# Mutations of a nanobody designed against an Acidilobus DUF302 domain-containing protein

Target, a DUF302 domain-containing protein from Acidilobus: MKKIAAEAREVVKEIRDLGYRCSEPEDVGDCLESYVELDDNVVRLVFLQPRYTDLILVKLTDEVSGCEEAIYSPRGLYVLANNPREAADAIISKAKMLIAKPRSGPS

Starting nanobody, numbered sequentially along the chain: QVQLQESGGGLVQAGGSLRLSCTYSGQGARSYPMGWFRQAPGKERETVATITSDGSFPQYADAVKGRFTISRDNAKDTVYLEMNSLKPEDTAVYYCASTSNLNRWRSADNWGQGTQVTVSS

The predicted pose of the binder on its target:
């Protein structure tokens, strides 16, 4: 958790440098969480430690659940990145896709 | 299970202010987003304001933007709704709630019993 916390803080810094409000990562049990605000929507960032790589792994969701449920849920989008700036760019891109999805039944 | 208890409701004249409080308890309560909802007589319950678990990102219904402020203090296990420039149409029972959903919820997982706010002209 300590190594992932340092990475999460760097990712959050890069998101803020891109011009987005993003909360400090918090330890919520078996994972770290942060929130990013886009266009009056909030997207949850779940920072995870991949088992077999040093890559940065983040799950993006529109809901709060336990760390294990977030890992295995089919909802949301994943970011896998080599460094914090790449992670931040991908997080913003995928967060926009997540909040742009139609909420069941326009019209 | 999260338990919620509202307080701070009452009678106030139009243009006045009130501050509602909601204490929360139970396993994991600090990890859930919190919000305030209201229900006027003969109307459906509606979202007033929501806030993330860490208190960083409030969201508001259009009808209360600029007049109401939601805040959260996890050290005191309390979420607040500061209501200013109150109007008669703000009259309702106000409910504190928690949910797993992040954005402008229509429903919630846990509810308080409600506190009455009455705004007289």
């Amino acid at each position: 958790m300590k190594k992932i916390a340092a990475e999460a803080r760097e990712v959050v810094k890069e998101i803020r440098d891109l011009g987005y409000r993003c909360s400090e990562p918090e330890d919520v049990g078996d994972c770290l969480e942060s929130y990013v605000e886009l266009d009056d929507n909030v997207v949850r960032l779940v920072f995870l430690q991949p088992r077999y790589t040093d890559l940065i792994l983040v799950k993006l969701t529109d809901e709060v659940s336990g760390c294990e449920e977030a890992i295995y849920s089919p909802r949301g989008l994943y970011v896998l990145a080599n460094n914090p700036r790449e992670a931040a760019d991908a997080i913003i891109s995928k967060a926009k896709m997540l909040i742009a999805k139609p909420r069941s039944g326009p019209s | 299970q999260v338990q919620l208890q509202e307080s701070g409701g009452g009678l106030v004249q139009a243009g006045g202010s009130l501050r509602l409080s909601c204490t929360y308890s139970g396993q994991g309560a600090r990890s859930y987003p919190m919000g305030w909802f209201r229900q006027a007589p003969g109307k459906e319950r509606e979202t007033v304001a929501t806030i993330t678990s860490d208190g960083s990102f409030p969201q508001y219904a259009d009808a209360v933007k600029g007049r109401f402020t939601i805040s959260r203090d996890n050290a005191k296990d309390t979420v607040y709704l500061e209501m200013n420039s109150l109007k008669p149409e703000d009259t309702a029972v106000y409910y504190c709630a928690s949910t797993s959903n992040l954005n402008r919820w229509r429903s919630a997982d846990n509810w308080g019993q409600g506190t009455q706010v009455t705004v007289s002209s």

All structures and binding changes were predicted by computation, and none was confirmed by measurement.

## 1. N103W

The N103W mutant was predicted to bind the target worse than the starting design. In CDR3, N103 had rested against target N41 and hydrogen-bonded to the backbone of target V42. The mutant could not be placed reliably, perhaps because the bulky indole could not reproduce the geometry of the small amide. The starting design remained the incumbent.

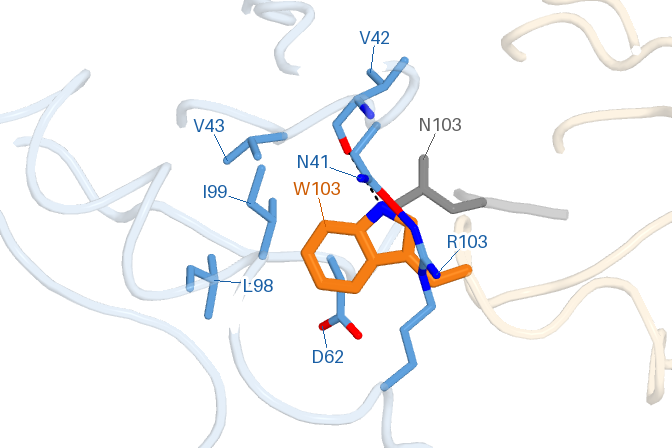
N103W near target N41, V42 and V43, with the old side chain gray, the new one orange and target residues blue, as in all close-ups. These views use one predicted model apiece and draw its polar contacts as dashes; the text goes by what most predictions agree on, which may be fewer bonds.

## 2. N101Y

For N101Y, the computed change in binding was an increase. This CDR3 asparagine had only grazed target D62 and E63, whereas tyrosine lay against target E63 and P106. The larger side chain probably covered surface that had been out of reach. The mutant became the incumbent.

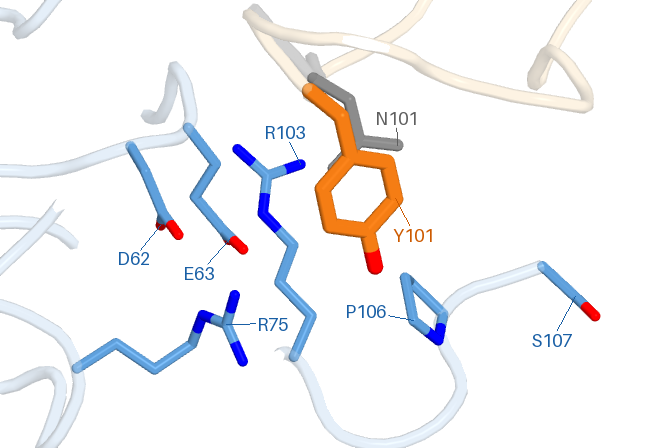
N101Y with target D62, E63, R75 and P106.

## 3. D54L and L102W

Under D54L and L102W, the modelled interface became far weaker. In CDR2, D54 had hydrogen-bonded to target S23 and touched target Y35. In CDR3, L102 had nestled among target Y35, R44 and D62 to V64, sharing a backbone hydrogen bond with D62. No dependable complex emerged. Either the loss of a polar group or crowding by tryptophan could have been responsible, and neither mutation was kept.

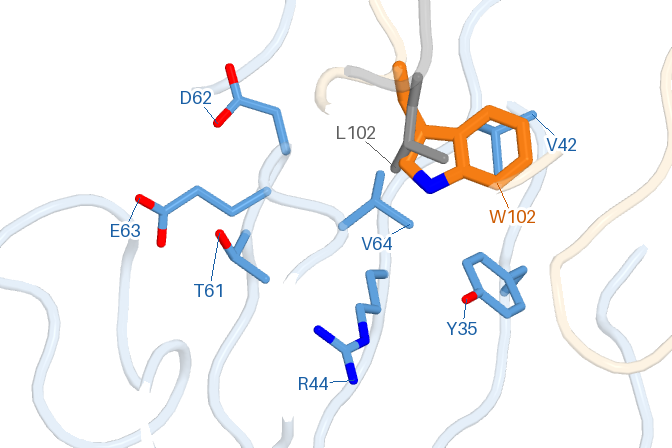
L102W with target Y35, V42, R44 and D62 to V64.

## 4. D54S and Y101K

With D54S and Y101K present, the binder's hold was predicted to loosen. Serine removed a negative charge from beside target E26, but lost the hydrogen bond to target S23 and only brushed E26 and Y35. Lysine gave up the tyrosine's packing and made glancing contact with target D62, E63 and S107. Both positions lost contact, so neither could be singled out, and the incumbent stood.

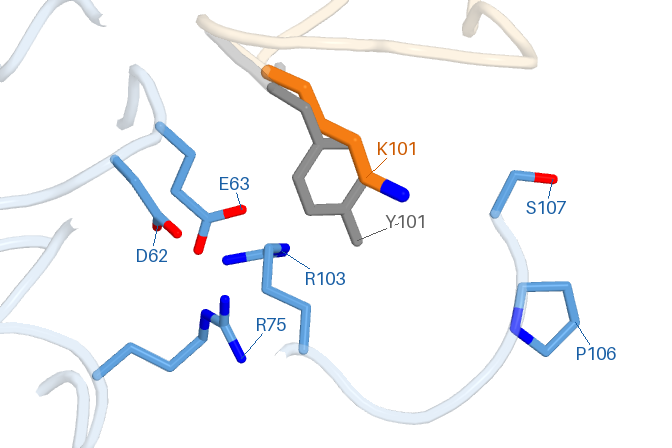
Y101K with target D62, E63, P106 and S107.

## 5. T52K

There was reason to expect that T52K made binding far weaker. T52, in CDR2, had sat against target Y35, and the mutant had no trustworthy binding mode. A long, charged side chain was probably hard to accommodate where compact threonine had met the ring. The mutation was discarded.

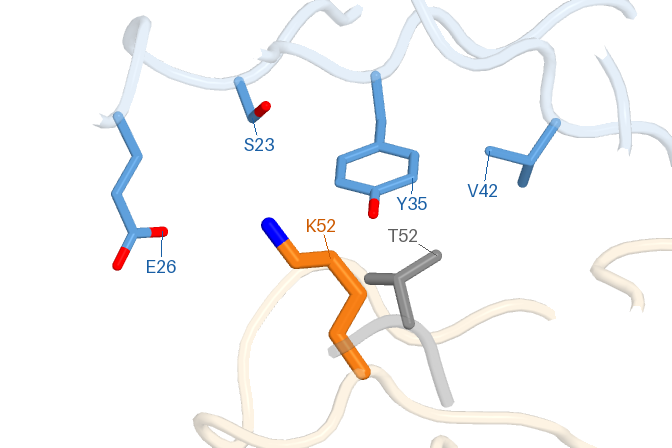
T52K with target S23, E26, Y35 and V42.

## 6. D54H

The D54H mutant was predicted to bind better. Histidine preserved the hydrogen bond to target S23 and the contact with Y35, added a hydrogen bond to target E33, and lay against E26 and E33. Replacing a carboxylate with a largely neutral, polar ring plausibly turned repulsion from E26 into useful contact. Elsewhere, binder Y32 and F57 reached target V64 and V36, respectively, and binder R104 hydrogen-bonded to target N41. This mutant became the incumbent.

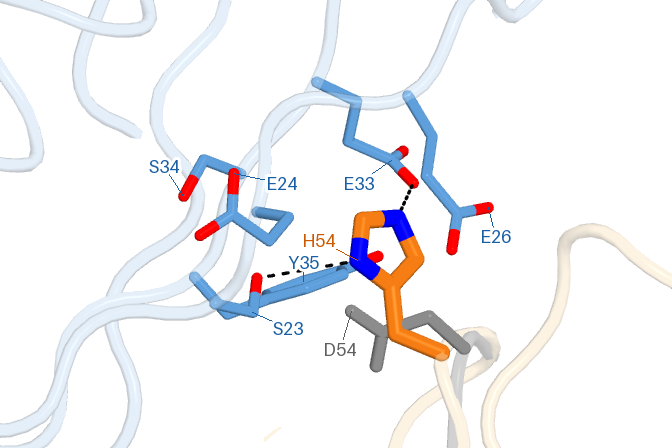
D54H with target S23, E26, E33 and Y35.

## 7. Y101R

For Y101R, the calculation indicated essentially no change in binding. Tyrosine had rested on target P106, while arginine only skimmed target D62 and E63. Binder Y32 and T52 also lost contact with target V64 and V42, respectively. These losses did not explain the neutral result, although a positive charge near acidic residues may have compensated. Y101 was retained.

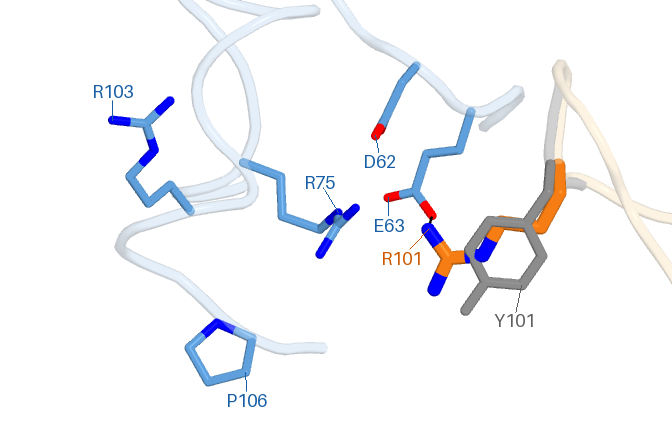
Y101R with target D62, E63 and P106.

## 8. F57E and L102Y

Under F57E and L102Y, the predicted interface became much weaker, and no reliable complex was obtained. The CDR2 ring of F57 had spanned target R21, C22, Y35 to E37 and V42. Glutamate would have removed that hydrophobic cover and brought a like charge toward E37, while tyrosine may have been too large for the site of L102 beside target Y35 and R44. The two effects were not separated, and both mutations were dropped.

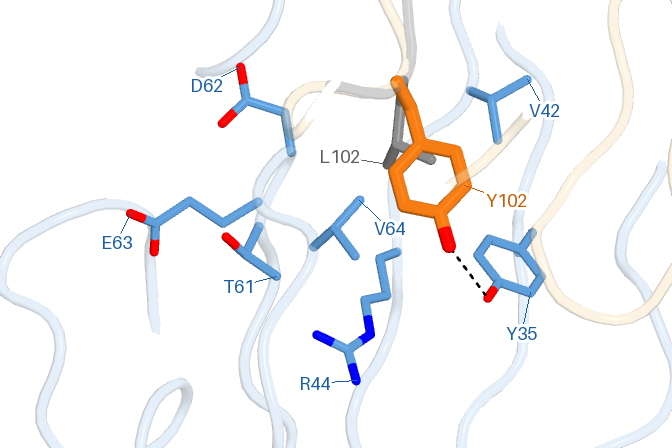
L102Y with target Y35, V42, R44 and D62 to V64.

## 9. G55P and S100R

With G55P and S100R in place, the hold on the target was expected to tighten. G55 in CDR2 had made no consistent contact, but proline fitted against target S23, E26 and E33 to Y35, and may have stiffened the loop. In CDR3, R100 simply kept the serine's backbone hydrogen bond with target V64.

Binder F57 also gained contact with target S23, and binder P58 and Q59 formed hydrogen bonds to target R21 and E37, respectively. Binder S53 lost its hydrogen bond to target Y35, and binder Y32 and T52 lost some packing. Both mutations entered the incumbent, with their separate contributions unresolved.

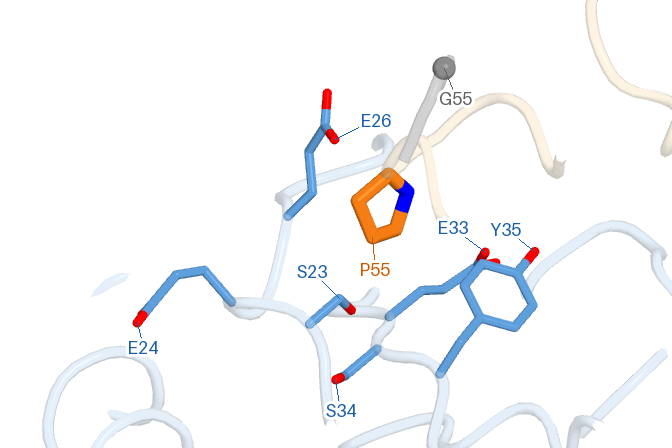
G55P with target S23, E26 and E33 to Y35, the old binder superimposed on the new pose.

## 10. P55D

There were grounds to expect that P55D made binding far weaker. Aspartate kept none of the proline's contacts, and binder L102 lost its packing on target V42. A carboxylate was probably unwelcome near target E26 and E33, and the loop also lost the proline's rigidity. P55 was retained.

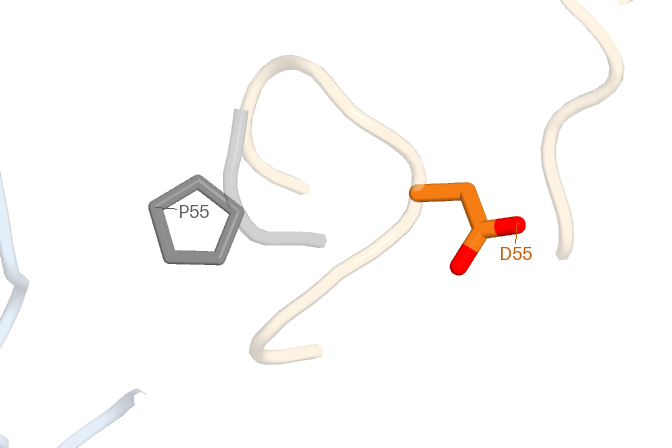
P55D, with the old binder superimposed on the new pose.

## 11. R104Q

The R104Q mutant was predicted to bind about as well as the incumbent. This CDR3 arginine had touched target R103 and lain near the like charge of target R75. Glutamine kept the R103 contact and hydrogen-bonded to target D62, while binder Y101 gained contact with R75. The apparently better chemistry brought no clear benefit, and R104 stayed.

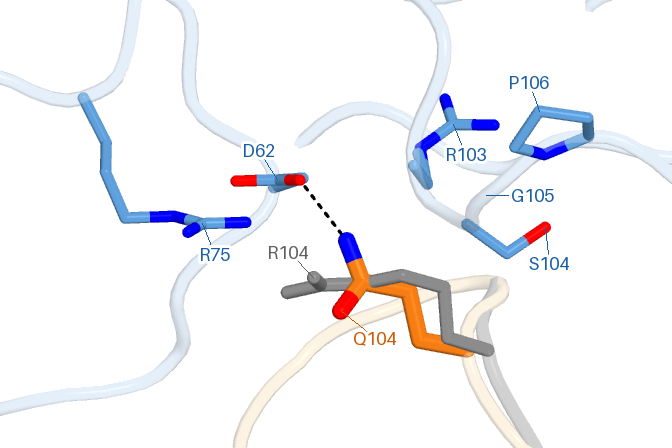
R104Q with target D62, R75 and R103.

## 12. T52W and L102S

For T52W with L102S, the computed change in binding was a large decrease, and the binder's position became uncertain. Tryptophan may have overfilled the space of T52 beside target Y35. Serine would have removed most of the hydrophobic surface that L102 presented to target Y35, V42 and V43. Either could have sufficed, and neither was kept.

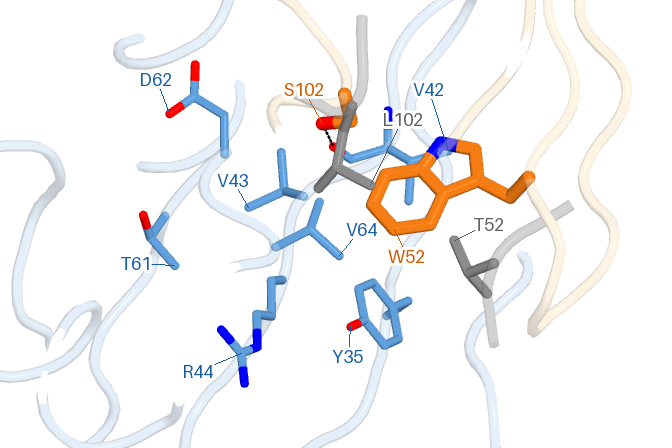
L102S and T52W with target Y35, V42 to R44 and D62.

## 13. P55S and L102A

Under P55S and L102A, the modelled interface became far weaker. The packing of each new side chain shrank to target Y35 alone, and binder F57 lost target V36. A102 still made the backbone hydrogen bond with target D62, which suggested that this bond could not make up for the packing lost across both loops. The incumbent was unchanged.

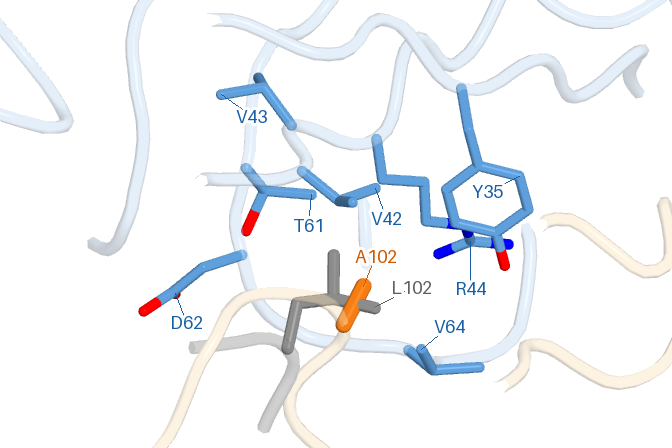
L102A with target Y35, V42 to R44 and D62.

## 14. P33D

With P33D present, the binder's hold was predicted to loosen greatly. P33 in CDR1 had rested on target V64, which aspartate scarcely reached. New contacts of binder H54 with target V28 and binder Y101 with target R75 did not compensate. A charge beside the nonpolar valine may have been costly, and the mutation was discarded.

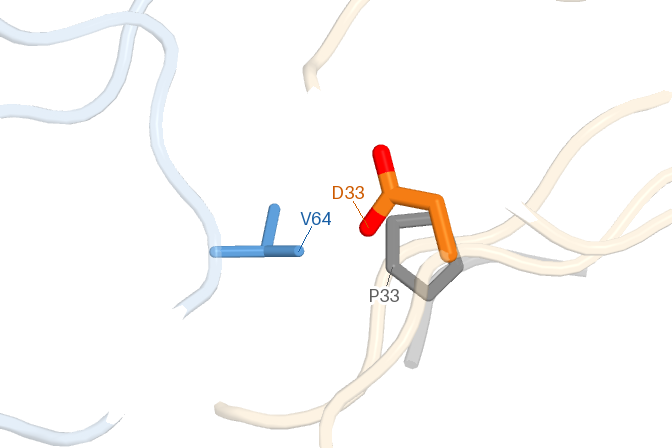
P33D with target V64.

## 15. L102F and N103Q

There was reason to expect that L102F with N103Q made binding much weaker. Both residues kept their hydrogen bonds to the target backbone, but F102 exchanged packing on target V42 and V43 for E63 and V64, and Q103 lost packing on V42. Binder P55 lost target E33 and S34, and binder F57 lost target V36, although binder Q59 and Y101 gained contacts. The larger pair may have levered CDR2 out of its fit. Neither mutation was kept.

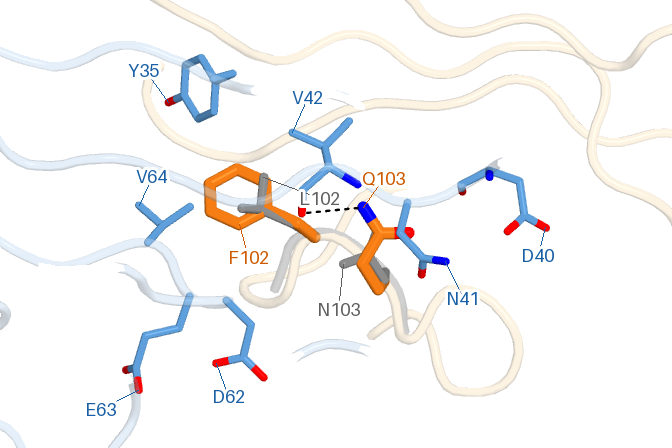
L102F and N103Q with target Y35, N41, V42 and D62 to V64.

## 16. S31D and P33A

The mutant carrying S31D and P33A was predicted to bind better. In CDR1, S31 had hardly reached target V64, whereas D31 lay against target S65 and G66. A33 gave up most of the proline's contact with V64, suggesting that the cost of P33D had come more from aspartate itself than from lost packing.

Binder R100 gained a salt bridge with target E69, and binder H54 and Y101 reached target V28 and R75, respectively, while binder L102 lost target R44. Neither mutation could be credited alone, and both entered the incumbent.

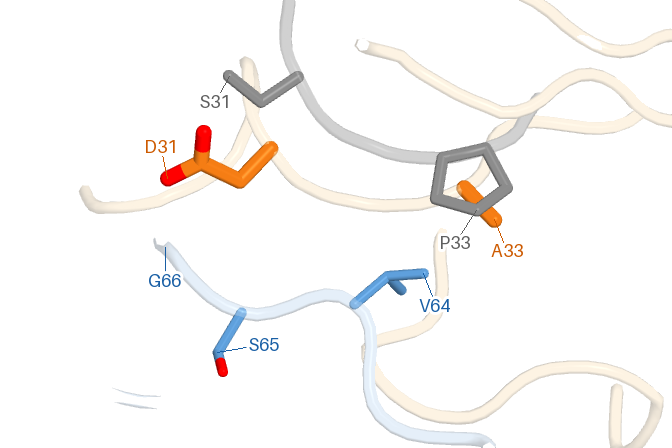
S31D and P33A with target V64, S65 and G66.

## 17. R104L

For R104L, the predicted change in binding was a large decrease. Arginine had lain against target R103 and S107 despite sharing the charge of R103, while leucine made no lasting contact. Binder L102 regained target R44, but binder F57 lost target V36. Since glutamine had been tolerated earlier, this position seemed to need a long, polar side chain more than a positive charge. R104 was retained.

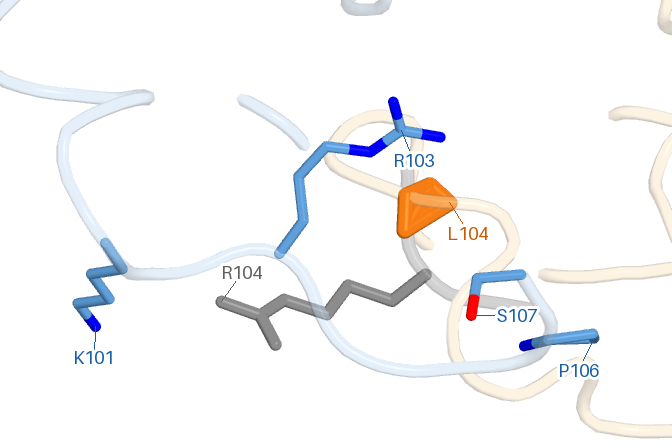
R104L with target K101, R103, P106 and S107.

## The best design and what the predictions favored

The best design, mutant 16, carried S31D, P33A, D54H, G55P, S100R and N101Y. Its interface was modelled with confidence, and it was predicted to bind far better than the starting design.

Final sequence: QVQLQESGGGLVQAGGSLRLSCTYSGQGARDYAMGWFRQAPGKERETVATITSHPSFPQYADAVKGRFTISRDNAKDTVYLEMNSLKPEDTAVYYCASTRYLNRWRSADNWGQGTQVTVSS

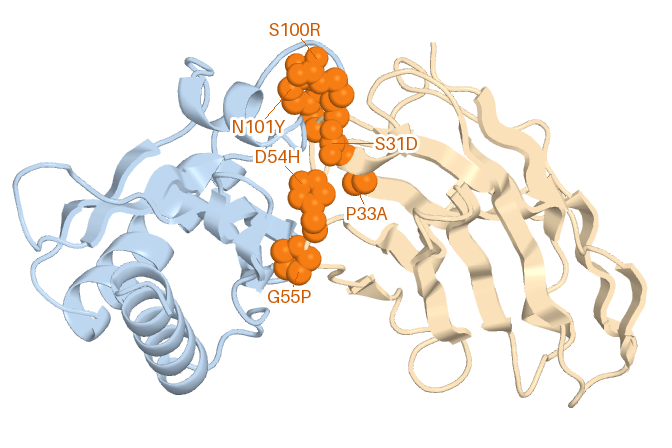
The final complex, with the target pale blue, the binder pale orange and side chains that differ from the start as orange spheres.

The predictions favored close packing around target Y35 and V42, supplied by a compact T52, an aromatic F57 and a medium-sized, aliphatic L102. Every mutant that replaced one of these was predicted to bind much worse, although F57 and L102 were never changed alone. Hydrogen bonds from the backbones of binder R100 and L102 and the small amide of N103 fastened CDR3 to the target backbone at V64, D62 and V42.

Near target E26 and E33, the models favored a polar ring at binder position 54 and proline at 55. Binder R100 paired with target E63 and E69, and position 101 accepted tyrosine or arginine. Position 104 suited arginine or glutamine, and alanine at 33 was favored together with aspartate at 31. The predictions argued against acidic residues at 33, 54 and 55, lysine at 52, tryptophan at 103, leucine at 104, and probably any enlargement or trimming of L102.